Side-chain choices in a minibinder against an anti-sigma factor antagonist

The target is an anti-sigma factor antagonist from Erythrobacter: MTGAELDWKTEERGSALIIAPSGRVDESTADNFKTNLIEHVKAAPANAVIDLAGIDYMSSRGLRALTLAQRAGQETDTTIVLARPNETMREILAISRYDMVFRVADTIEDAIGH

The starting design is an 89-residue minibinder: SNPKDTNPNWSEDEYEDFKIFFDQFIGIFNYFMKHPPKDPKAMLRHALYLRDFANTLLDLIRGVLRFKERYELLLKIRKELNKIIKKYQ

The site is mostly helical. Target residues Leu63, Ile92 and Ile95 offer nonpolar surface beside a stretch, Tyr57 to Ser60, whose backbone is available for hydrogen bonds. The target also presents Ser96, Tyr98 and the charged residues Arg61, Arg64, Arg71, Glu91 and Arg97. The binder meets this surface with its first two helices.

All structures and effects here come from comparing computer predictions of the interface, and none is measured. Each mutant is made from, and judged against, the working design, meaning the best design so far. Substitutions always refer to the binder.

The first mutant combines F21Q and L50R. Binder Phe21 rests against target Arg64, and binder Leu50 against target Ile95. The modelled interface deteriorates sharply. Gln21 hydrogen-bonds to target Arg64, Thr67 and Tyr98, and Arg50 to the backbone of Ile95, while binder Gln24 loses its bond to Tyr98. The new polar contacts probably cannot repay the loss of nonpolar packing.

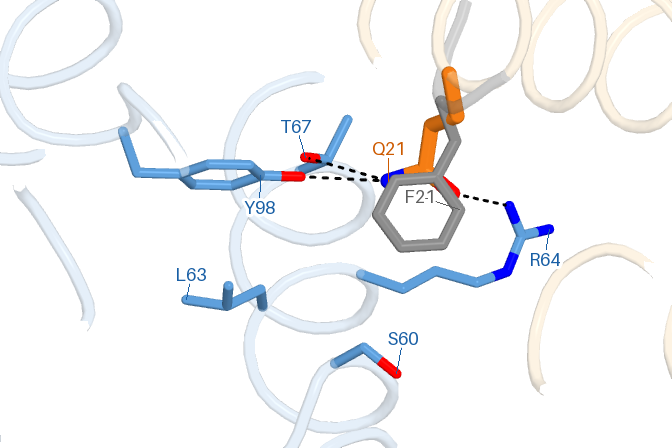
F21Q near target Arg64, Thr67 and Tyr98, with the old side chain in gray, the new one in orange and target residues in blue. Dashes in these pictures mark polar contacts in a single prediction; the discussion ignores those that don't recur across predictions.

Next come H46M and Y49L. Binder His46 hydrogen-bonds to target Glu91 and touches Ile95. Binder Tyr49 lies among target Tyr57, Ser59, Leu63, Ile92 and Ile95 and bonds to the backbone from Met58 to Ser60. The pair is computed to be strongly unfavorable. Met46 touches only target Ile95, and Leu49 only Ile95 and Ser96, so lost hydrogen bonds and a looser fit may both contribute.

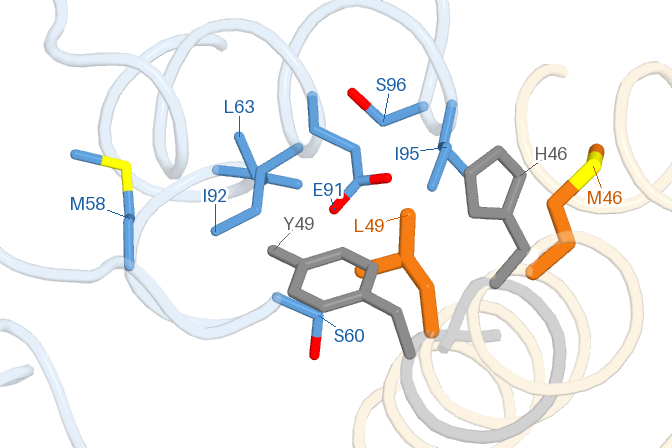
Y49L and H46M with target Met58, Glu91, Ile92 and Ile95.

W10K changes a binder loop residue with no steady target contact, and F53N replaces a ring that lies against target Ser60. Together they leave the modelled interface about level. Asn53 still touches Ser60 and bonds to target Arg64, and binder Phe21 gains packing. Losses elsewhere, including the salt bridge from binder Asp59 to target Arg61, may offset these gains.

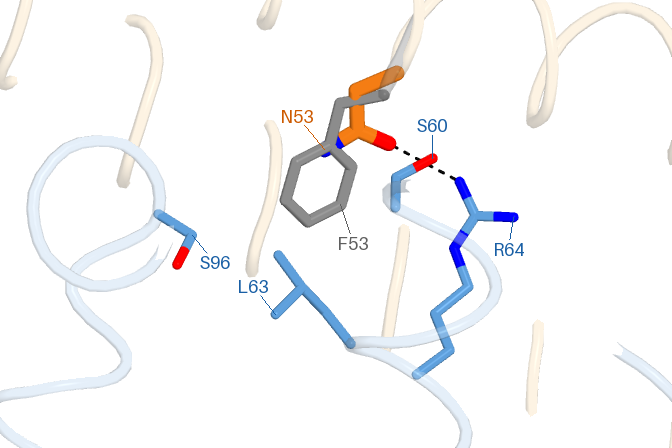
F53N beside target Ser60, Leu63 and Arg64.

Y31W enlarges a ring resting on target Arg97, while Y49I replaces the tyrosine that bonds to the target backbone. The computed effect is roughly neutral. Trp31 stays on Arg97, and Ile49 keeps contact with target Ile92 and Ile95 but makes no backbone bonds. The contacts do not explain why that loss is tolerated here.

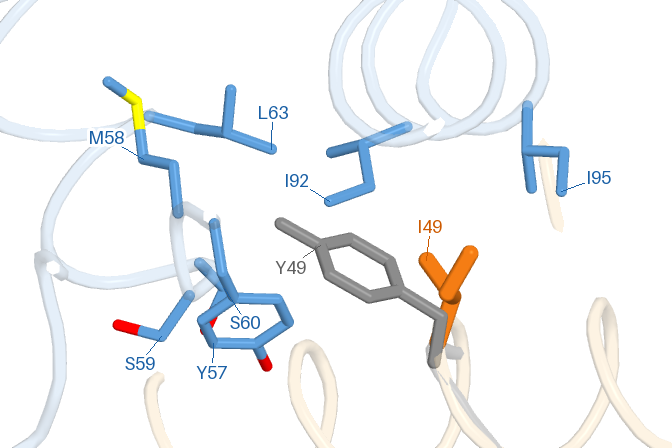
Y49I among target Ser59, Leu63, Ile92 and Ile95.

D17S shortens a residue that touches target Leu68 and forms a salt bridge with Arg71, and Y49F removes the hydroxyl from the backbone-bonding tyrosine. This mutant is computed to be unfavorable. Ser17 only grazes the target, while Phe49 keeps much of the ring's packing without its hydrogen bonds. Either polar loss could be responsible.

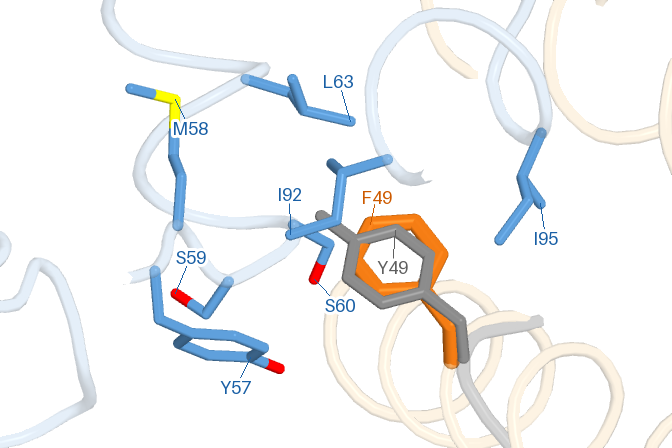
Y49F with target Met58, Ser59, Ser60 and Ile95.

D52Q and T56Q lengthen binder residues that both hydrogen-bond to target Ser60, with Thr56 also touching Arg61. The modelled interface deteriorates. Gln56 bonds to target Glu27 and Ser60, but Gln52 hardly reaches the target, and binder Tyr49 loses some of its backbone bonds. The shorter pair seems to fit this network better.

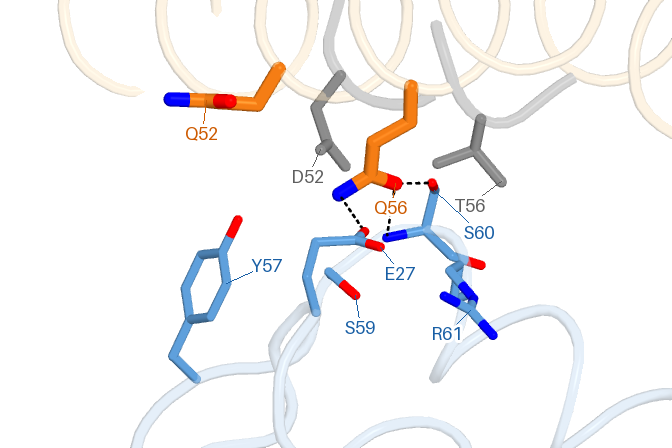
T56Q and D52Q near target Glu27, Tyr57, Ser60 and Arg61.

Y49E and L60E put acids in place of the binder's tyrosine beside target Ile92 and Ile95 and its leucine against target Arg64. The result is computed to be highly unfavorable. Glu60 gains a salt bridge with Arg64, but Glu49 retains only the Ile95 contact. A likely cost is placing a charge against nonpolar surface while giving up the tyrosine's bonds.

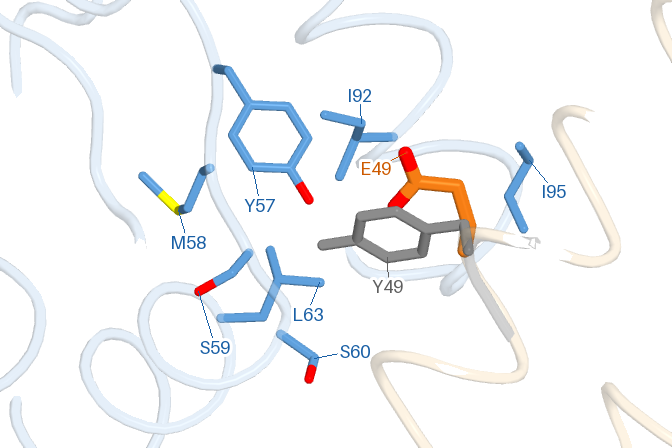
Y49E facing target Leu63, Ile92 and Ile95.

D13Q alters a residue that just brushes target Arg71, and Y31E replaces the ring on target Arg97. The modelled interface improves, and both substitutions enter the working design. Gln13 settles against Arg71, and Glu31 forms a salt bridge with Arg97. Pairing an acid with that arginine is a plausible reason, although the two substitutions are not tested separately.

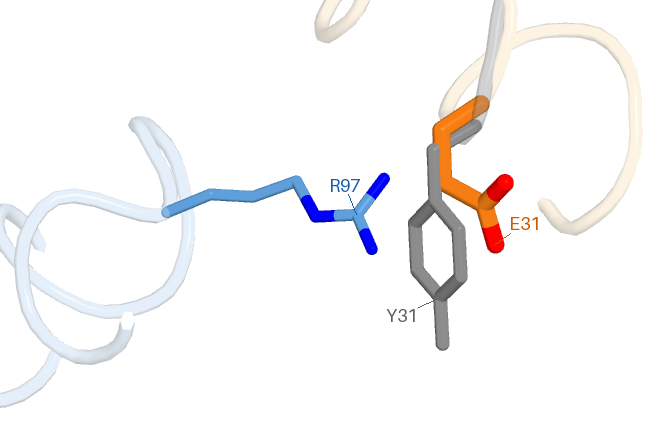
Y31E beside target Arg97.

I20T changes a residue with no lasting target contact, while L60A trims the leucine on target Arg64. The combination is computed to be unfavorable. Neither new residue holds a contact, and binder Gln24 loses its bond to target Tyr98. Alanine is probably too short to cover the arginine's hydrocarbon stem.

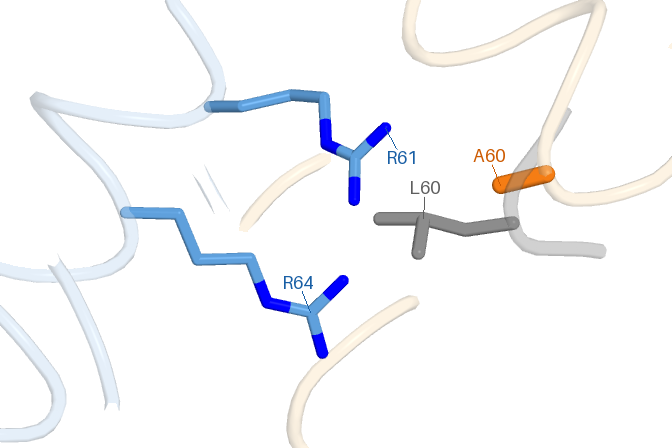
L60A near target Arg61 and Arg64.

F21L and L60Y change binder residues that both lean on target Arg64, removing a ring from one position and adding one at the other. A large deterioration of the modelled interface follows. Both still touch Arg64, and Tyr60 adds a hydrogen bond to it, so the contacts alone do not explain the result. Exact shape may matter here.

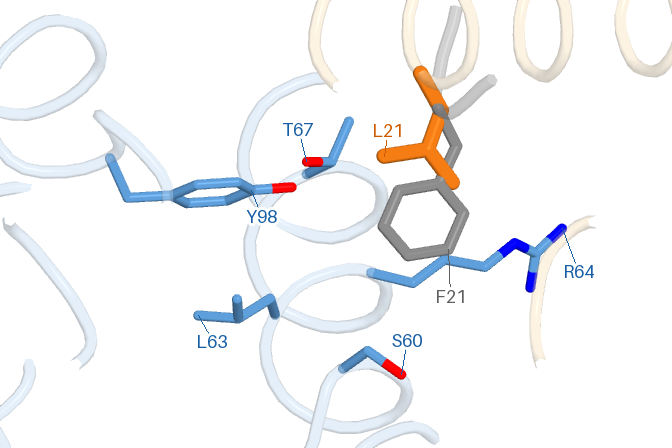
F21L with target Leu63, Arg64, Thr67 and Tyr98.

F21Q now appears with F53K, replacing the rings against target Arg64 and Ser60, respectively. The modelled interface deteriorates markedly. Lys53 stays on Ser60, but Gln21 scarcely meets Arg64, and hydrogen bonds to target Glu91 and Tyr98 disappear elsewhere. Lost aromatic packing is a likely cause, and lysine may also be ill suited to an arginine-rich surface.

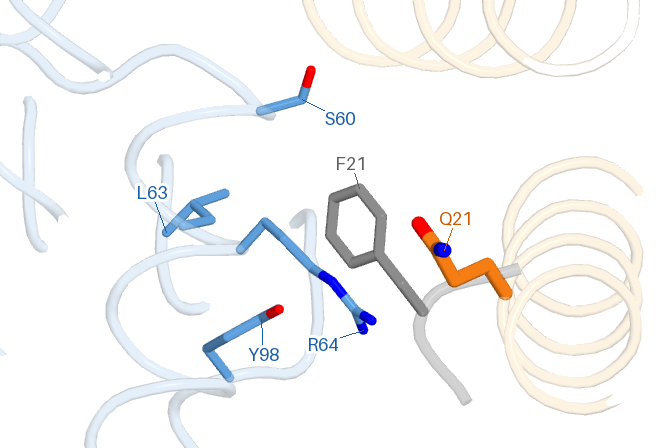
F21Q beside target Ser60, Leu63, Arg64 and Tyr98.

Pairing F21Q with L60S makes both of these neighbors of target Arg64 polar. This is computed to be very unfavorable. Gln21 bonds to target Ser60 instead, and the binder's new serine has no stable contact. The result suggests that packing around Arg64 is worth more than the added hydrogen bond.

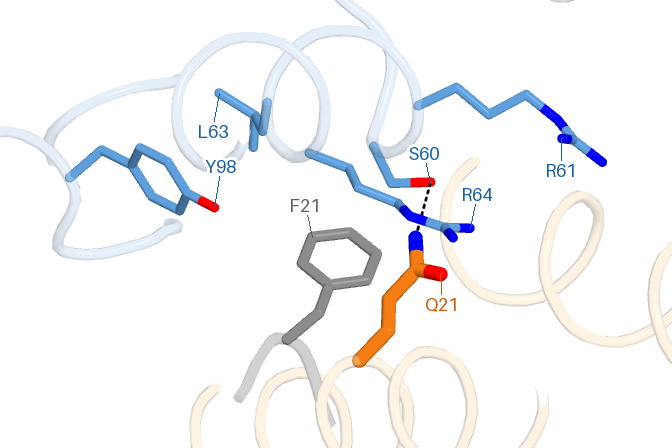
F21Q with target Ser60, Arg61 and Arg64.

Q24R replaces a glutamine that touches and bonds to target Tyr98, and D52Q replaces the aspartate bonded to target Ser60. The modelled interface deteriorates severely. The binder can no longer be placed reliably, so its new contacts are unknown. Crowding or repulsion between binder Arg24 and target Arg97 is possible, but only a guess.

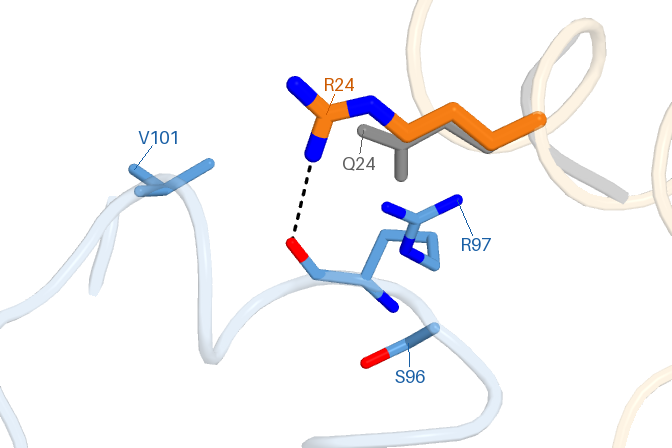
Q24R near target Ser96, Arg97 and Val101, with the old binder laid onto the new pose.

D17M removes the acid paired with target Arg71, while L60E replaces the leucine on target Arg64. The modelled interface is essentially unchanged in quality. Met17 lies against Arg71, and Glu60 forms a salt bridge with Arg64, so one charge pair may compensate for the other. This also points to Y49E as the likelier problem in the earlier mutant containing L60E.

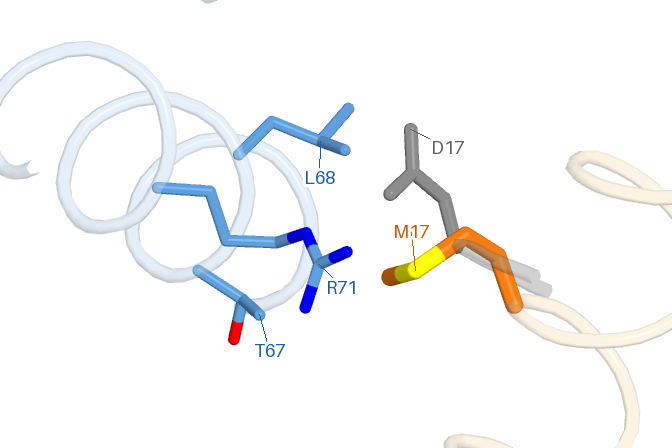
D17M beside target Thr67, Leu68 and Arg71.

K19E and E72K reverse charges on the binder's first and third helices, where neither residue steadily touches the target. Their effect is computed to be about neutral. The new side chains also stay out of the interface, which probably explains why.

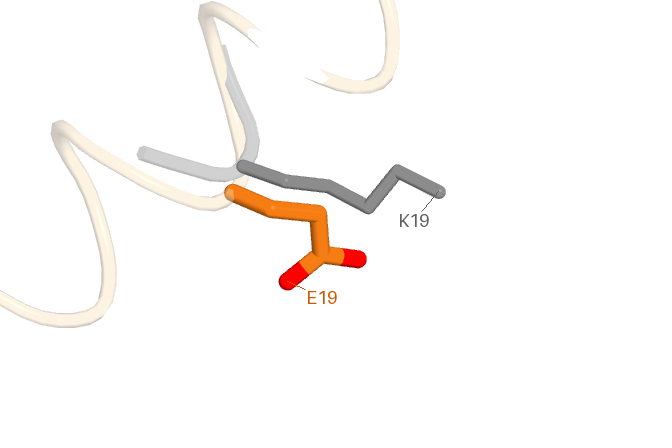
K19E, with no target residue close enough to be drawn.

F18A removes a ring with no steady target contact, and I28A shrinks a side chain lying against target Ser96 and Arg97. The pair is computed to be strongly favorable and joins the working design. Ala28 keeps those contacts, and Ala18 just grazes target Arg64. Binder Phe21 now reaches target Leu63, while binder Gln24 exchanges its bond to target Tyr98 for bonds to the backbone of Ser96 and Arg97. Less bulk may let the first helix seat more closely, though neither alanine can be credited alone.

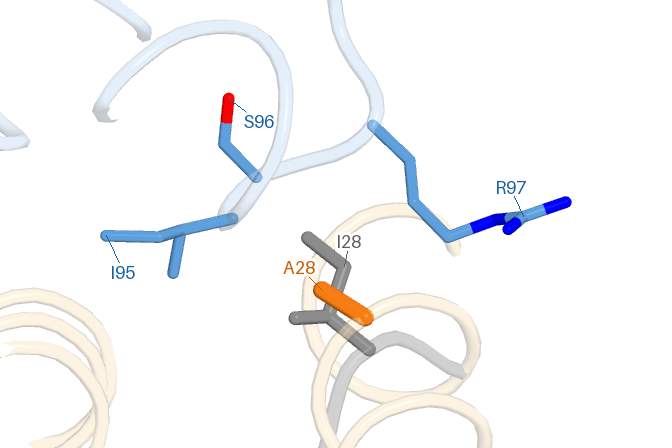
I28A against target Ile95, Ser96 and Arg97.

Y49S removes the ring that spans from target Ile95 to the backbone around Ser59, and L50Y enlarges its neighbor on Ile95. The modelled interface deteriorates. Tyr50 touches Ile95 and bonds to its backbone, but Ser49 keeps only the Ile95 contact, and binder Glu31 loses its salt bridge to target Arg97. A tyrosine one position along apparently cannot fill the same space.

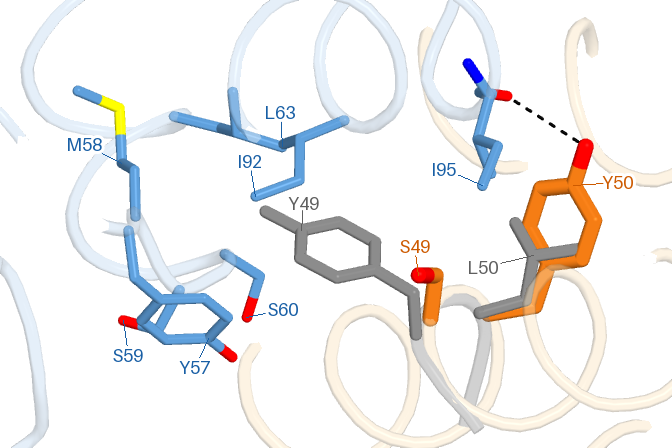
Y49S and L50Y with target Met58, Ser59, Leu63, Ile92 and Ile95.

The best design of the series carries D13Q, F18A, I28A and Y31E. Its interface is predicted with confidence and is computed to be far more favorable than that of the starting design.

Its sequence is: SNPKDTNPNWSEQEYEDAKIFFDQFIGAFNEFMKHPPKDPKAMLRHALYLRDFANTLLDLIRGVLRFKERYELLLKIRKELNKIIKKYQ

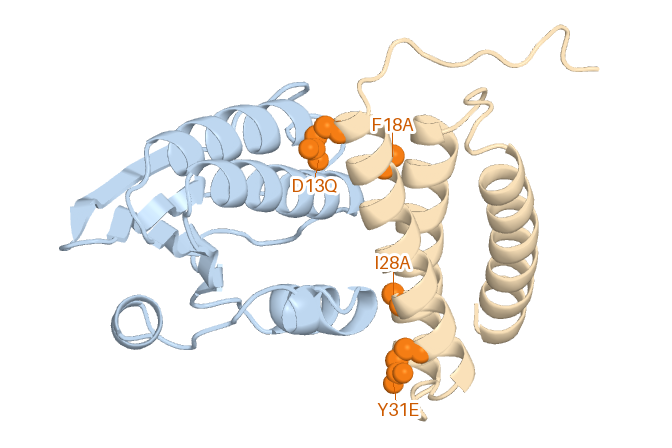
The whole final complex, with the target in pale blue, the binder in pale orange and the side chains that differ from the start as orange spheres.

On the binder's first helix, the predictions favor phenylalanine at position 21 against target Leu63 and Arg64. Every mutant that replaces it fares far worse, although each also carries another substitution. They also favor alanines at 18 and 28 together, a glutamine at 24 that can reach the target backbone, and the combination of glutamine at 13 by target Arg71 with glutamate at 31 by target Arg97.

On the second helix, the predictions favor binder Tyr49, which joins nonpolar packing to backbone hydrogen bonds. Only isoleucine, alongside Y31W, holds level with it. The favored design keeps short polar residues at 52 and 56 for target Ser60, a leucine at 50 for Ile95, an arginine at 45 and histidine at 46 for Glu91, and acids at 17 and 59 for Arg71 and Arg61. Binder position 60 appears to need a side chain that reaches target Arg64, either leucine or, in one pairing, glutamate. The models argue against shrinking that residue, lengthening the residues around target Ser60, or giving up the rings at 21 and 49 for polar side chains, even when new hydrogen bonds appear.